Engineer: The target is deoxycytidine triphosphate deaminase from Nitrospinota. Its site combines exposed strands, neighboring loops and a helical patch, and the binder is an 86-residue miniprotein.

Target: MILSGDDIHKALADGRMIIDPAPSKANIDTTSIDLHLGEPLWIWKPEYEPHGVSGITVNPEHFDYRQFSDQYLIEVPKDEKGCYRIEPKRIYLGSTYEKVEFPPGSRLAGRVEGKSRIARLGLMVHMTAPMIHCGTGLGIITLEMLNHGPFVIEAKPGETRICQLVLEEVTSDPGADRSGRQFHKQKDAKG

Starting binder: SPNATIEVMFMFAMFVLVALDPDHPDYPRLLRLLQKVSDAYNAGRLDDLSDDDRAEFRDALREAAANGAGMTFEQGPDGDLDLTRN

Here is the predicted structure of the unmutated complex.
């Protein structure tokens, strides 16, 4: 069951969900919470130099995503206005400005969705549909962003509404720790 | 492991999709399969992907790379995965 705006306000008040910084009333919509772009923003090195890298070979037996991303992700600089310039035909790895937590026993889960205004510009902000589960601790949400449009998109961290969070009731407690996934969105965006 | 292979192909699929025209006929299939893999990963259920699912993702990646992105995806006999620009 998807939470309405009133249910979202109540969940925040009851501590079933923690968002830091706290969302304003303007950011709570009928069935979602608007979240903002955070820092830093990362780009894959081959995409930064589209004609400079001829190929990538990866042995899955020794693949460590953190080690690989440390080598091949570079931080995107901000311009003089404090904005990122999100170029066409680039994959960016970013995070939300807000940290989010569903404390243990809250029986809430979150789904990250794009926003229609940004999608109309051609920016896909989640190539994956990450589910945020109870008991993961307070943390940012990672975003895999792809600009398919013809325009450079200007985004200011802390100000640009980059995605929205849809809240769902979980019918039972999810149980013991099931996090064993090696493929995190990106660890460098958090550190 | 078969799950590590899927994770590497997931990364390569993102590189291919960024180079692919969104109107290219191979785009919707690769994106859909990428999203299926991502959903399974986020649910902690990569092991539930069938051999057919894995093969379909591999084939979609190879075809989209070759037909629309100017890239070659190869899976070597030693298990190495290569994505090269043509």
């Amino acid at each position: 069951m998807i939470l309405s705006g009133d249910d979202i306000h109540k969940a925040l008040a009851d501590g079933r969900m923690i968002i830091d910084p706290a969302p304003s009333k303007a950011n709570i919509d009928t069935t979602s919470i608007d979240l903002h772009l955070g820092e830093p923003l990362w780009i894959w090195k081959p995409e930064y130099e589209p004609h400079g890298v001829s190929g990538i070979t990866v042995n899955p037996e020794h693949f460590d995503y953190r080690q690989f991303s440390d080598q091949y992700l570079i931080e995107v600089p901000k311009d003089e206005k404090g904005c990122y310039r999100i170029e066409p035909k680039r994959i960016y790895l970013g995070s939300t400005y807000e940290k989010v937590e569903f404390p243990p026993g809250s029986r809430l889960a979150g789904r990250v969705e794009g926003k229609s205004r940004i999608a109309r510009l051609g920016l896909m902000v989640h190539m994956t549909a990450p589910m945020i589960h109870c008991g993961t601790g307070l943390g940012i949400i990672t975003l895999e962003m792809l600009n398919h449009g013809p325009f450079v998109i200007e985004a200011k961290p802390g100000e640009t509404r980059i995605c929205q969070l849809v809240l769902e009731e979980v019918t039972s407690d999810p149980g013991a720790d099931r996090s064993g996934r090696q493929f995190h969105k990106q660890k460098d965006a958090k550190g | 492991s078969p799950n590590a292979t899927i994770e590497v192909m997931f990364m390569f699929a993102m590189f291919v999709l960024v180079a692919l025209d969104p109107d290219h006929p191979d785009y919707p299939r690769l994106l859909r399969l990428l999203q299926k893999v991502s959903d399974a990963y986020n649910a902690g259920r990569l092991d539930d992907l069938s051999d057919d699912d894995r093969a379909e993702f591999r084939d979609a990646l190879r075809e989209a790379a070759a037909n629309g992105a100017g890239m070659t995806f190869e899976q070597g006999p030693d298990g190495d995965l290569d994505l090269t620009r043509n």

Analyst: The structures are computed, as is every verdict on whether binding rises, falls or holds; nothing is measured. Each mutant faces the incumbent, the best design so far.

Engineer: What does p.Leu17Lys with p.Arg85Ala do?

Analyst: Binder Leu17, in the first helix, rests on target Met127. Binder Arg85, in the second strand, hydrogen-bonds to the backbone of target Pro50 and Ser54. The pair is predicted to impair binding severely. No reliable pose emerges; charge in a hydrophobic spot or lost arginine contacts could be responsible.

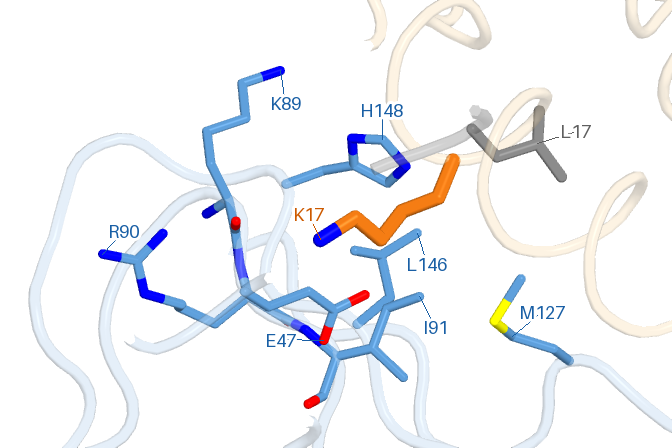
The p.Leu17Lys site, with the old side chain gray, the new one orange and target residues, including Met127 and Leu146, blue. The close-ups each come from a single predicted structure, whose polar contacts are dashed; only those that persist from model to model count as bonds in the text.

Engineer: And p.Gln35Trp with p.Thr84His?

Analyst: Binder Gln35, in the second helix, grazes target Met127, while strand residue Thr84 lies against target Gly55. This mutant underperforms in silico. Its placement is uncertain, though either larger ring might crowd the interface.

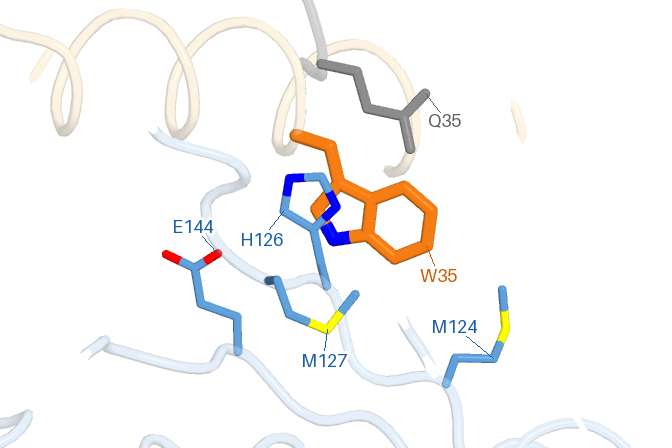
The p.Gln35Trp site with target Met124, His126, Met127 and Glu144.

Engineer: How about p.Phe10Arg with p.Tyr27Ile?

Analyst: In the binder's first helix, Phe10 contacts target Thr128 and Phe183; in its second, Tyr27 touches and hydrogen-bonds to target His148. The pair is expected to reduce affinity greatly. With no dependable pose, I can only suggest that one or both aromatic rings matter.

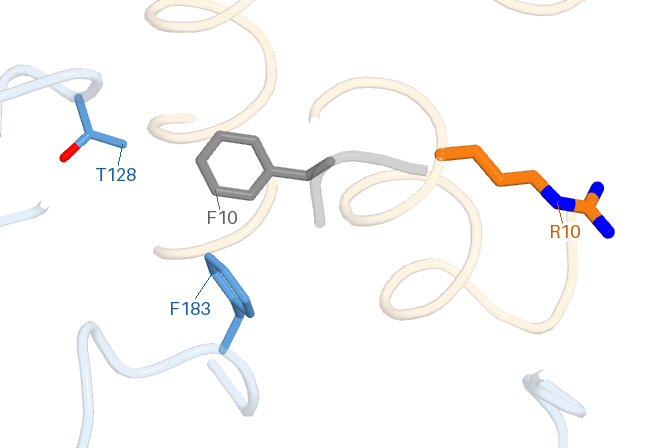
The p.Phe10Arg replacement beside target Thr128 and Phe183.

Engineer: What about p.Met14Ile?

Analyst: Binder Met14, in the first helix, lightly touches target Ile91, Met127 and Glu144. The mutant is a poorer predicted binder. Isoleucine settles on target Ile91, while binder Met11 trades target Phe63 for Trp44, so the branched side chain may shift how the helix sits.

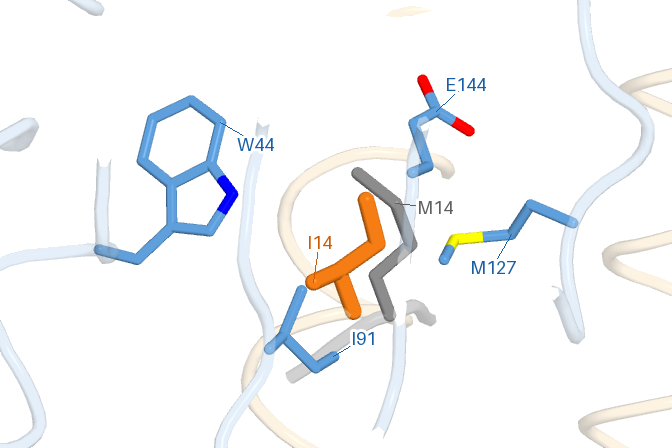
The p.Met14Ile site among target Trp44, Ile91, Met127 and Glu144.

Engineer: And p.Leu81Met with p.Leu83Tyr?

Analyst: These binder strand leucines pair backbone to backbone with target Val58 and Ile56, respectively, and Leu81 also meets target Pro60. The combination is expected to hurt badly. No trustworthy complex results; the new side chains may disturb the strand pairing.

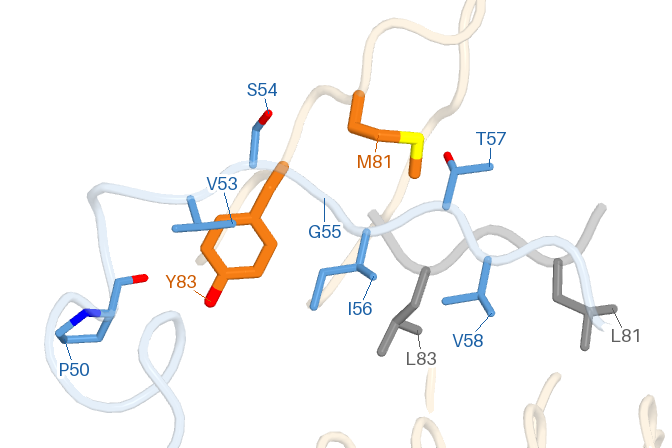
The p.Leu81Met and p.Leu83Tyr replacements along target Ile56, Thr57 and Val58.

Engineer: What does p.Ser38Asn do?

Analyst: Binder Ser38, in the second helix, sits against target Thr128. The replacement is expected to enhance affinity and joins the incumbent. Asparagine contacts target Met124 and His126, hydrogen-bonding to His126 and the Val125 backbone. Its longer polar side chain probably reaches this strand better.

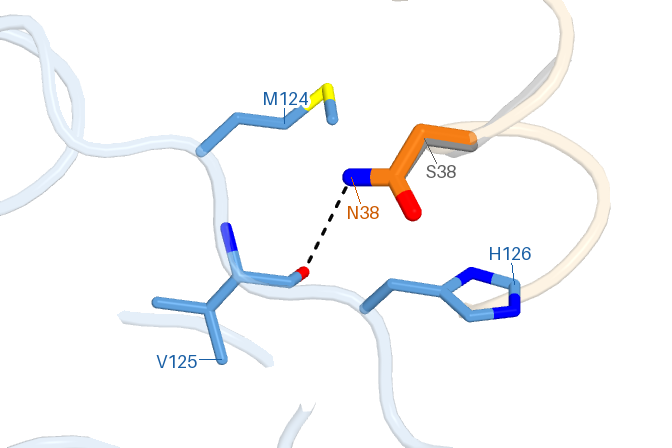
The p.Ser38Asn site with target Met124, Val125 and His126.

Engineer: And p.Ala43Gly?

Analyst: Binder Ala43, in the same helix, only brushes target Arg111. The mutant underperforms heavily in silico and lacks a reliable pose. That faint contact doesn't explain it, but glycine's flexibility may destabilize the helix.

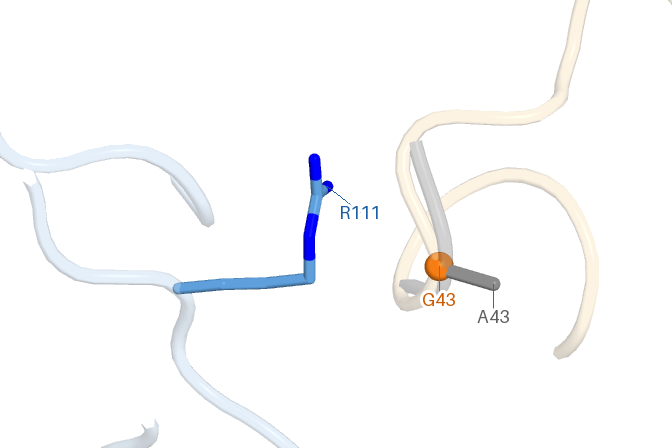
The p.Ala43Gly replacement near target Arg111.

Engineer: How does p.Pro22Asp with p.Tyr41Gln fare?

Analyst: In the incumbent, loop residue Pro22 touches target Lys89. Binder Tyr41, in the second helix, lies on target His126 and Pro130 and hydrogen-bonds to the Thr128 backbone. The pair is predicted to improve binding, and both are kept. Binder Asp22 forms a salt bridge with target Lys89, while binder Gln41 bonds to the backbone of target Met127 and Thr128. Either the charge pairing or the flexible amide could account for the gain.

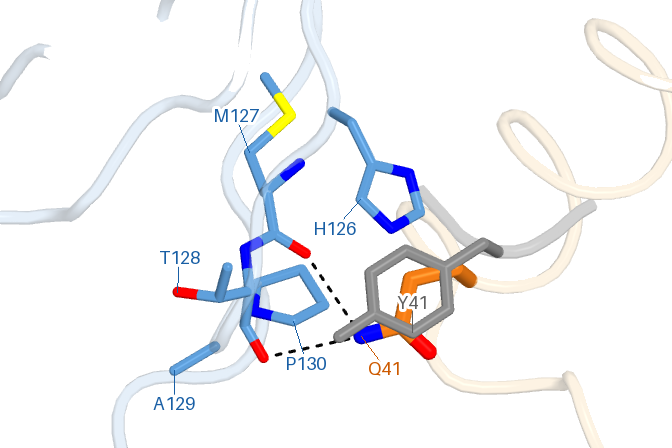
The p.Tyr41Gln site with target His126, Met127, Thr128 and Pro130.

Engineer: What about p.Leu83Ala?

Analyst: Binder Leu83 pairs with target Ile56 through its backbone. This is a far poorer predicted binder, with no convincing placement. Alanine could make the same bond, so the contacts don't explain the loss; leucine may help hold the strand in shape.

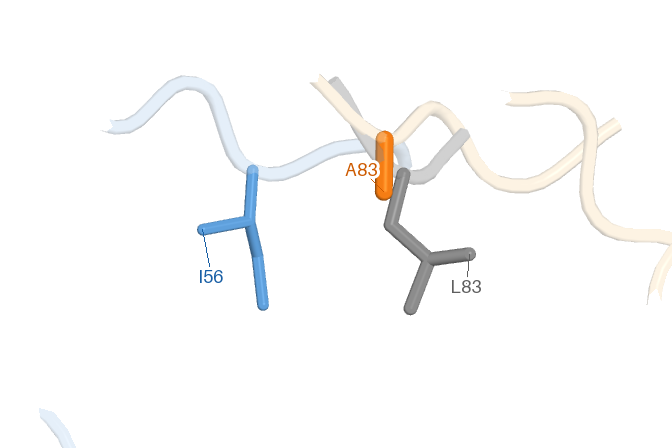
The p.Leu83Ala replacement beside target Ile56.

Engineer: And p.Asn42Leu with p.Leu81Ile?

Analyst: Binder Asn42, in the second helix, hydrogen-bonds to the backbone of target Val125 and Met127. Binder Leu81 engages target Val58 and Pro60. Together they are expected to reduce affinity sharply. The pose is unresolved; leucine may suit those polar backbone groups poorly, or isoleucine may fit badly against the proline.

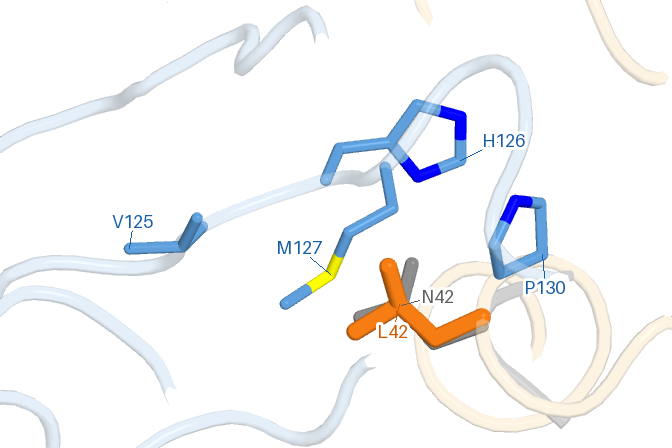
The p.Asn42Leu site with target Val125, His126, Met127 and Pro130.

Engineer: What does p.Asn42Ser do alone?

Analyst: It replaces the same amide bonded to target Val125 and Met127. Predicted binding is essentially unchanged, and the incumbent stays. Serine only skims the target, so those bonds appear dispensable. The previous loss may instead reflect leucine's hydrophobic bulk or the replacement of binder Leu81.

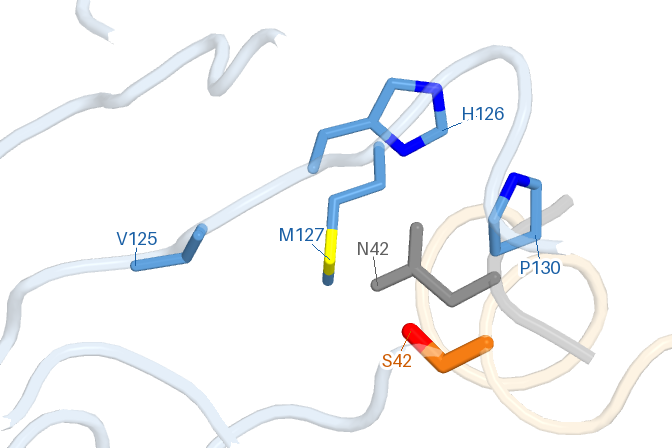
The p.Asn42Ser site with target Val125, His126, Met127 and Pro130.

Engineer: How about p.Gln35Leu with p.Asp82Arg?

Analyst: Binder Gln35 now rests on target Met124, and strand residue Asp82 touches and hydrogen-bonds to target Thr57. The mutant outperforms in silico and becomes the incumbent. Leucine spans target Met124 and His148, while arginine stays against target Thr57 without the hydrogen bond. A moderately sized hydrophobic group may fit better than the earlier tryptophan, but neither replacement is tested alone.

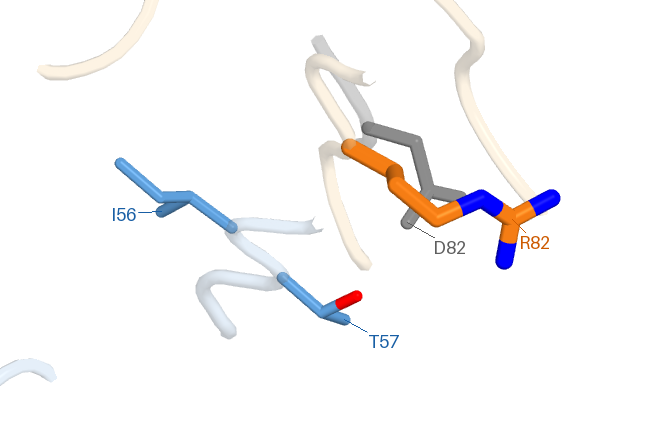
The p.Asp82Arg replacement beside target Ile56 and Thr57.

Engineer: And p.Val18Gln with p.Leu20Tyr?

Analyst: Binder Val18, in the first helix, contacts target Lys89 and Ile91; loop residue Leu20 bonds through its backbone to target Lys89. The pair is expected to hurt. Glutamine adds contact with target Arg90 and a hydrogen bond to the Ile91 backbone, and tyrosine keeps the loop's bond. These contacts don't explain the decline, though burying a polar amide may be costly.

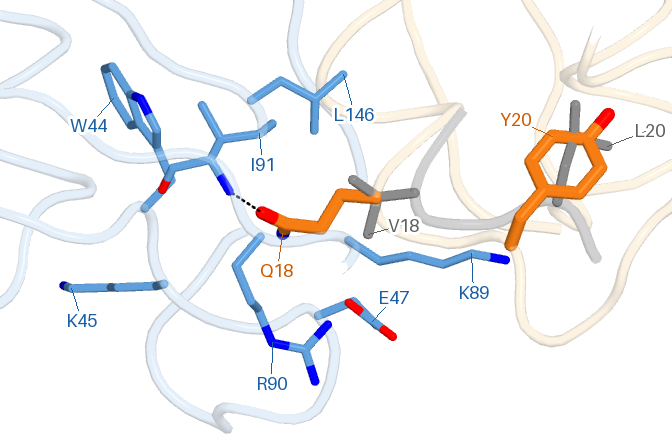
The p.Val18Gln and p.Leu20Tyr replacements near target Lys89, Arg90 and Ile91.

Engineer: What of p.Phe15Lys with p.Asn38Asp?

Analyst: Binder Phe15, in the first helix, nestles against target Trp44 and Ile91, while binder Asn38 engages target Met124, Val125 and His126. Predicted affinity holds about level, and neither replacement is kept. Lysine meets target Ile56, perhaps through its hydrocarbon stem. Aspartate loses the bond to target Val125 but retains the other contacts. Both may be tolerated, or their effects may cancel.

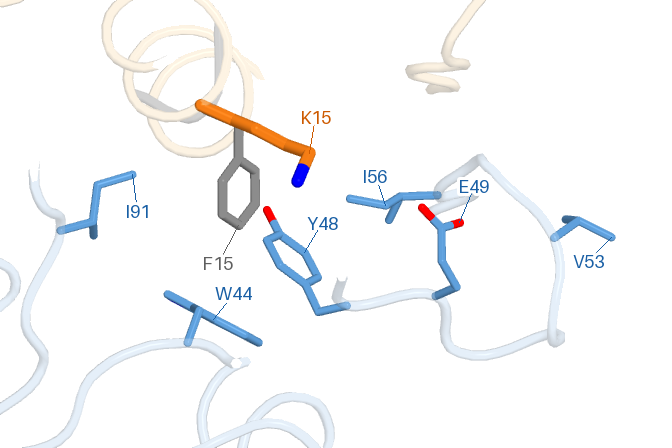
The p.Phe15Lys site among target Trp44, Ile56 and Ile91.

Engineer: And p.Leu81Gly with p.Arg85Glu?

Analyst: Binder Leu81 pairs with target Val58 and covers Pro60, while binder Arg85 now leans on target His51. The mutant is predicted to impair binding severely. No credible pose remains; glycine could loosen the strand, and the charge reversal may contribute.

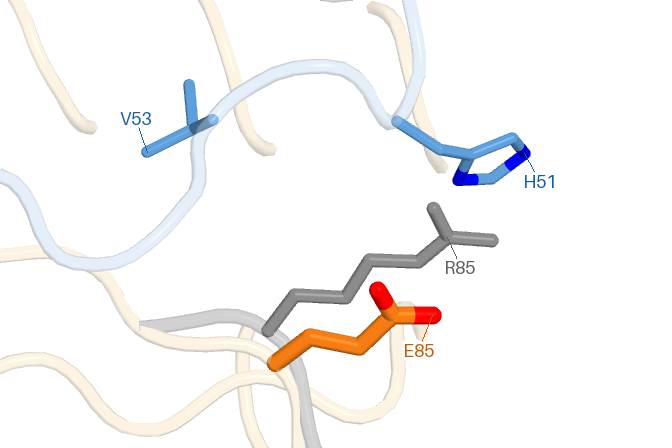
The p.Arg85Glu replacement near target His51 and Val53.

Engineer: Which design ranks highest overall?

Analyst: The one carrying p.Pro22Asp, p.Gln35Leu, p.Ser38Asn, p.Tyr41Gln and p.Asp82Arg. It is a far better predicted binder than the start, with a confidently modelled interface.

Its sequence: SPNATIEVMFMFAMFVLVALDDDHPDYPRLLRLLLKVNDAQNAGRLDDLSDDDRAEFRDALREAAANGAGMTFEQGPDGDLRLTRN

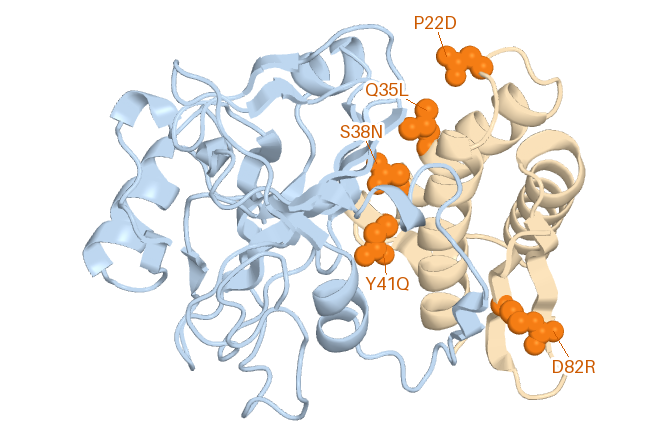
The whole complex, with the target pale blue, the binder pale orange and side chains that differ from the start as orange spheres.

Engineer: What does this target want from a binder?

Analyst: The predictions favor a hydrophobic first helix, with binder Val8, Met11 and Phe12 covering the patch around target Val58 and Phe63, and binder Met14 and Val18 against target Ile91. They also favor a strand paired with target Ile56 and Val58 that keeps binder Leu81 and Leu83. Every mutant altering either leucine fares much worse, although only Leu83 is changed alone.

On the binder's second helix, they favor polar side chains at 38 and 41 that hydrogen-bond to the target stretch from Val125 to Thr128, with Asn38 the only gain isolated. Binder Leu35 against target Met124 and binder Asp22 opposite target Lys89 are supported only as parts of pairs. Binder position 42 tolerates serine.

The predictions argue against glycine at binder position 43, isoleucine at 14 and alanine at 83, and less certainly against positive charge at 10 or 17. Extra contacts alone do not ensure better predicted binding.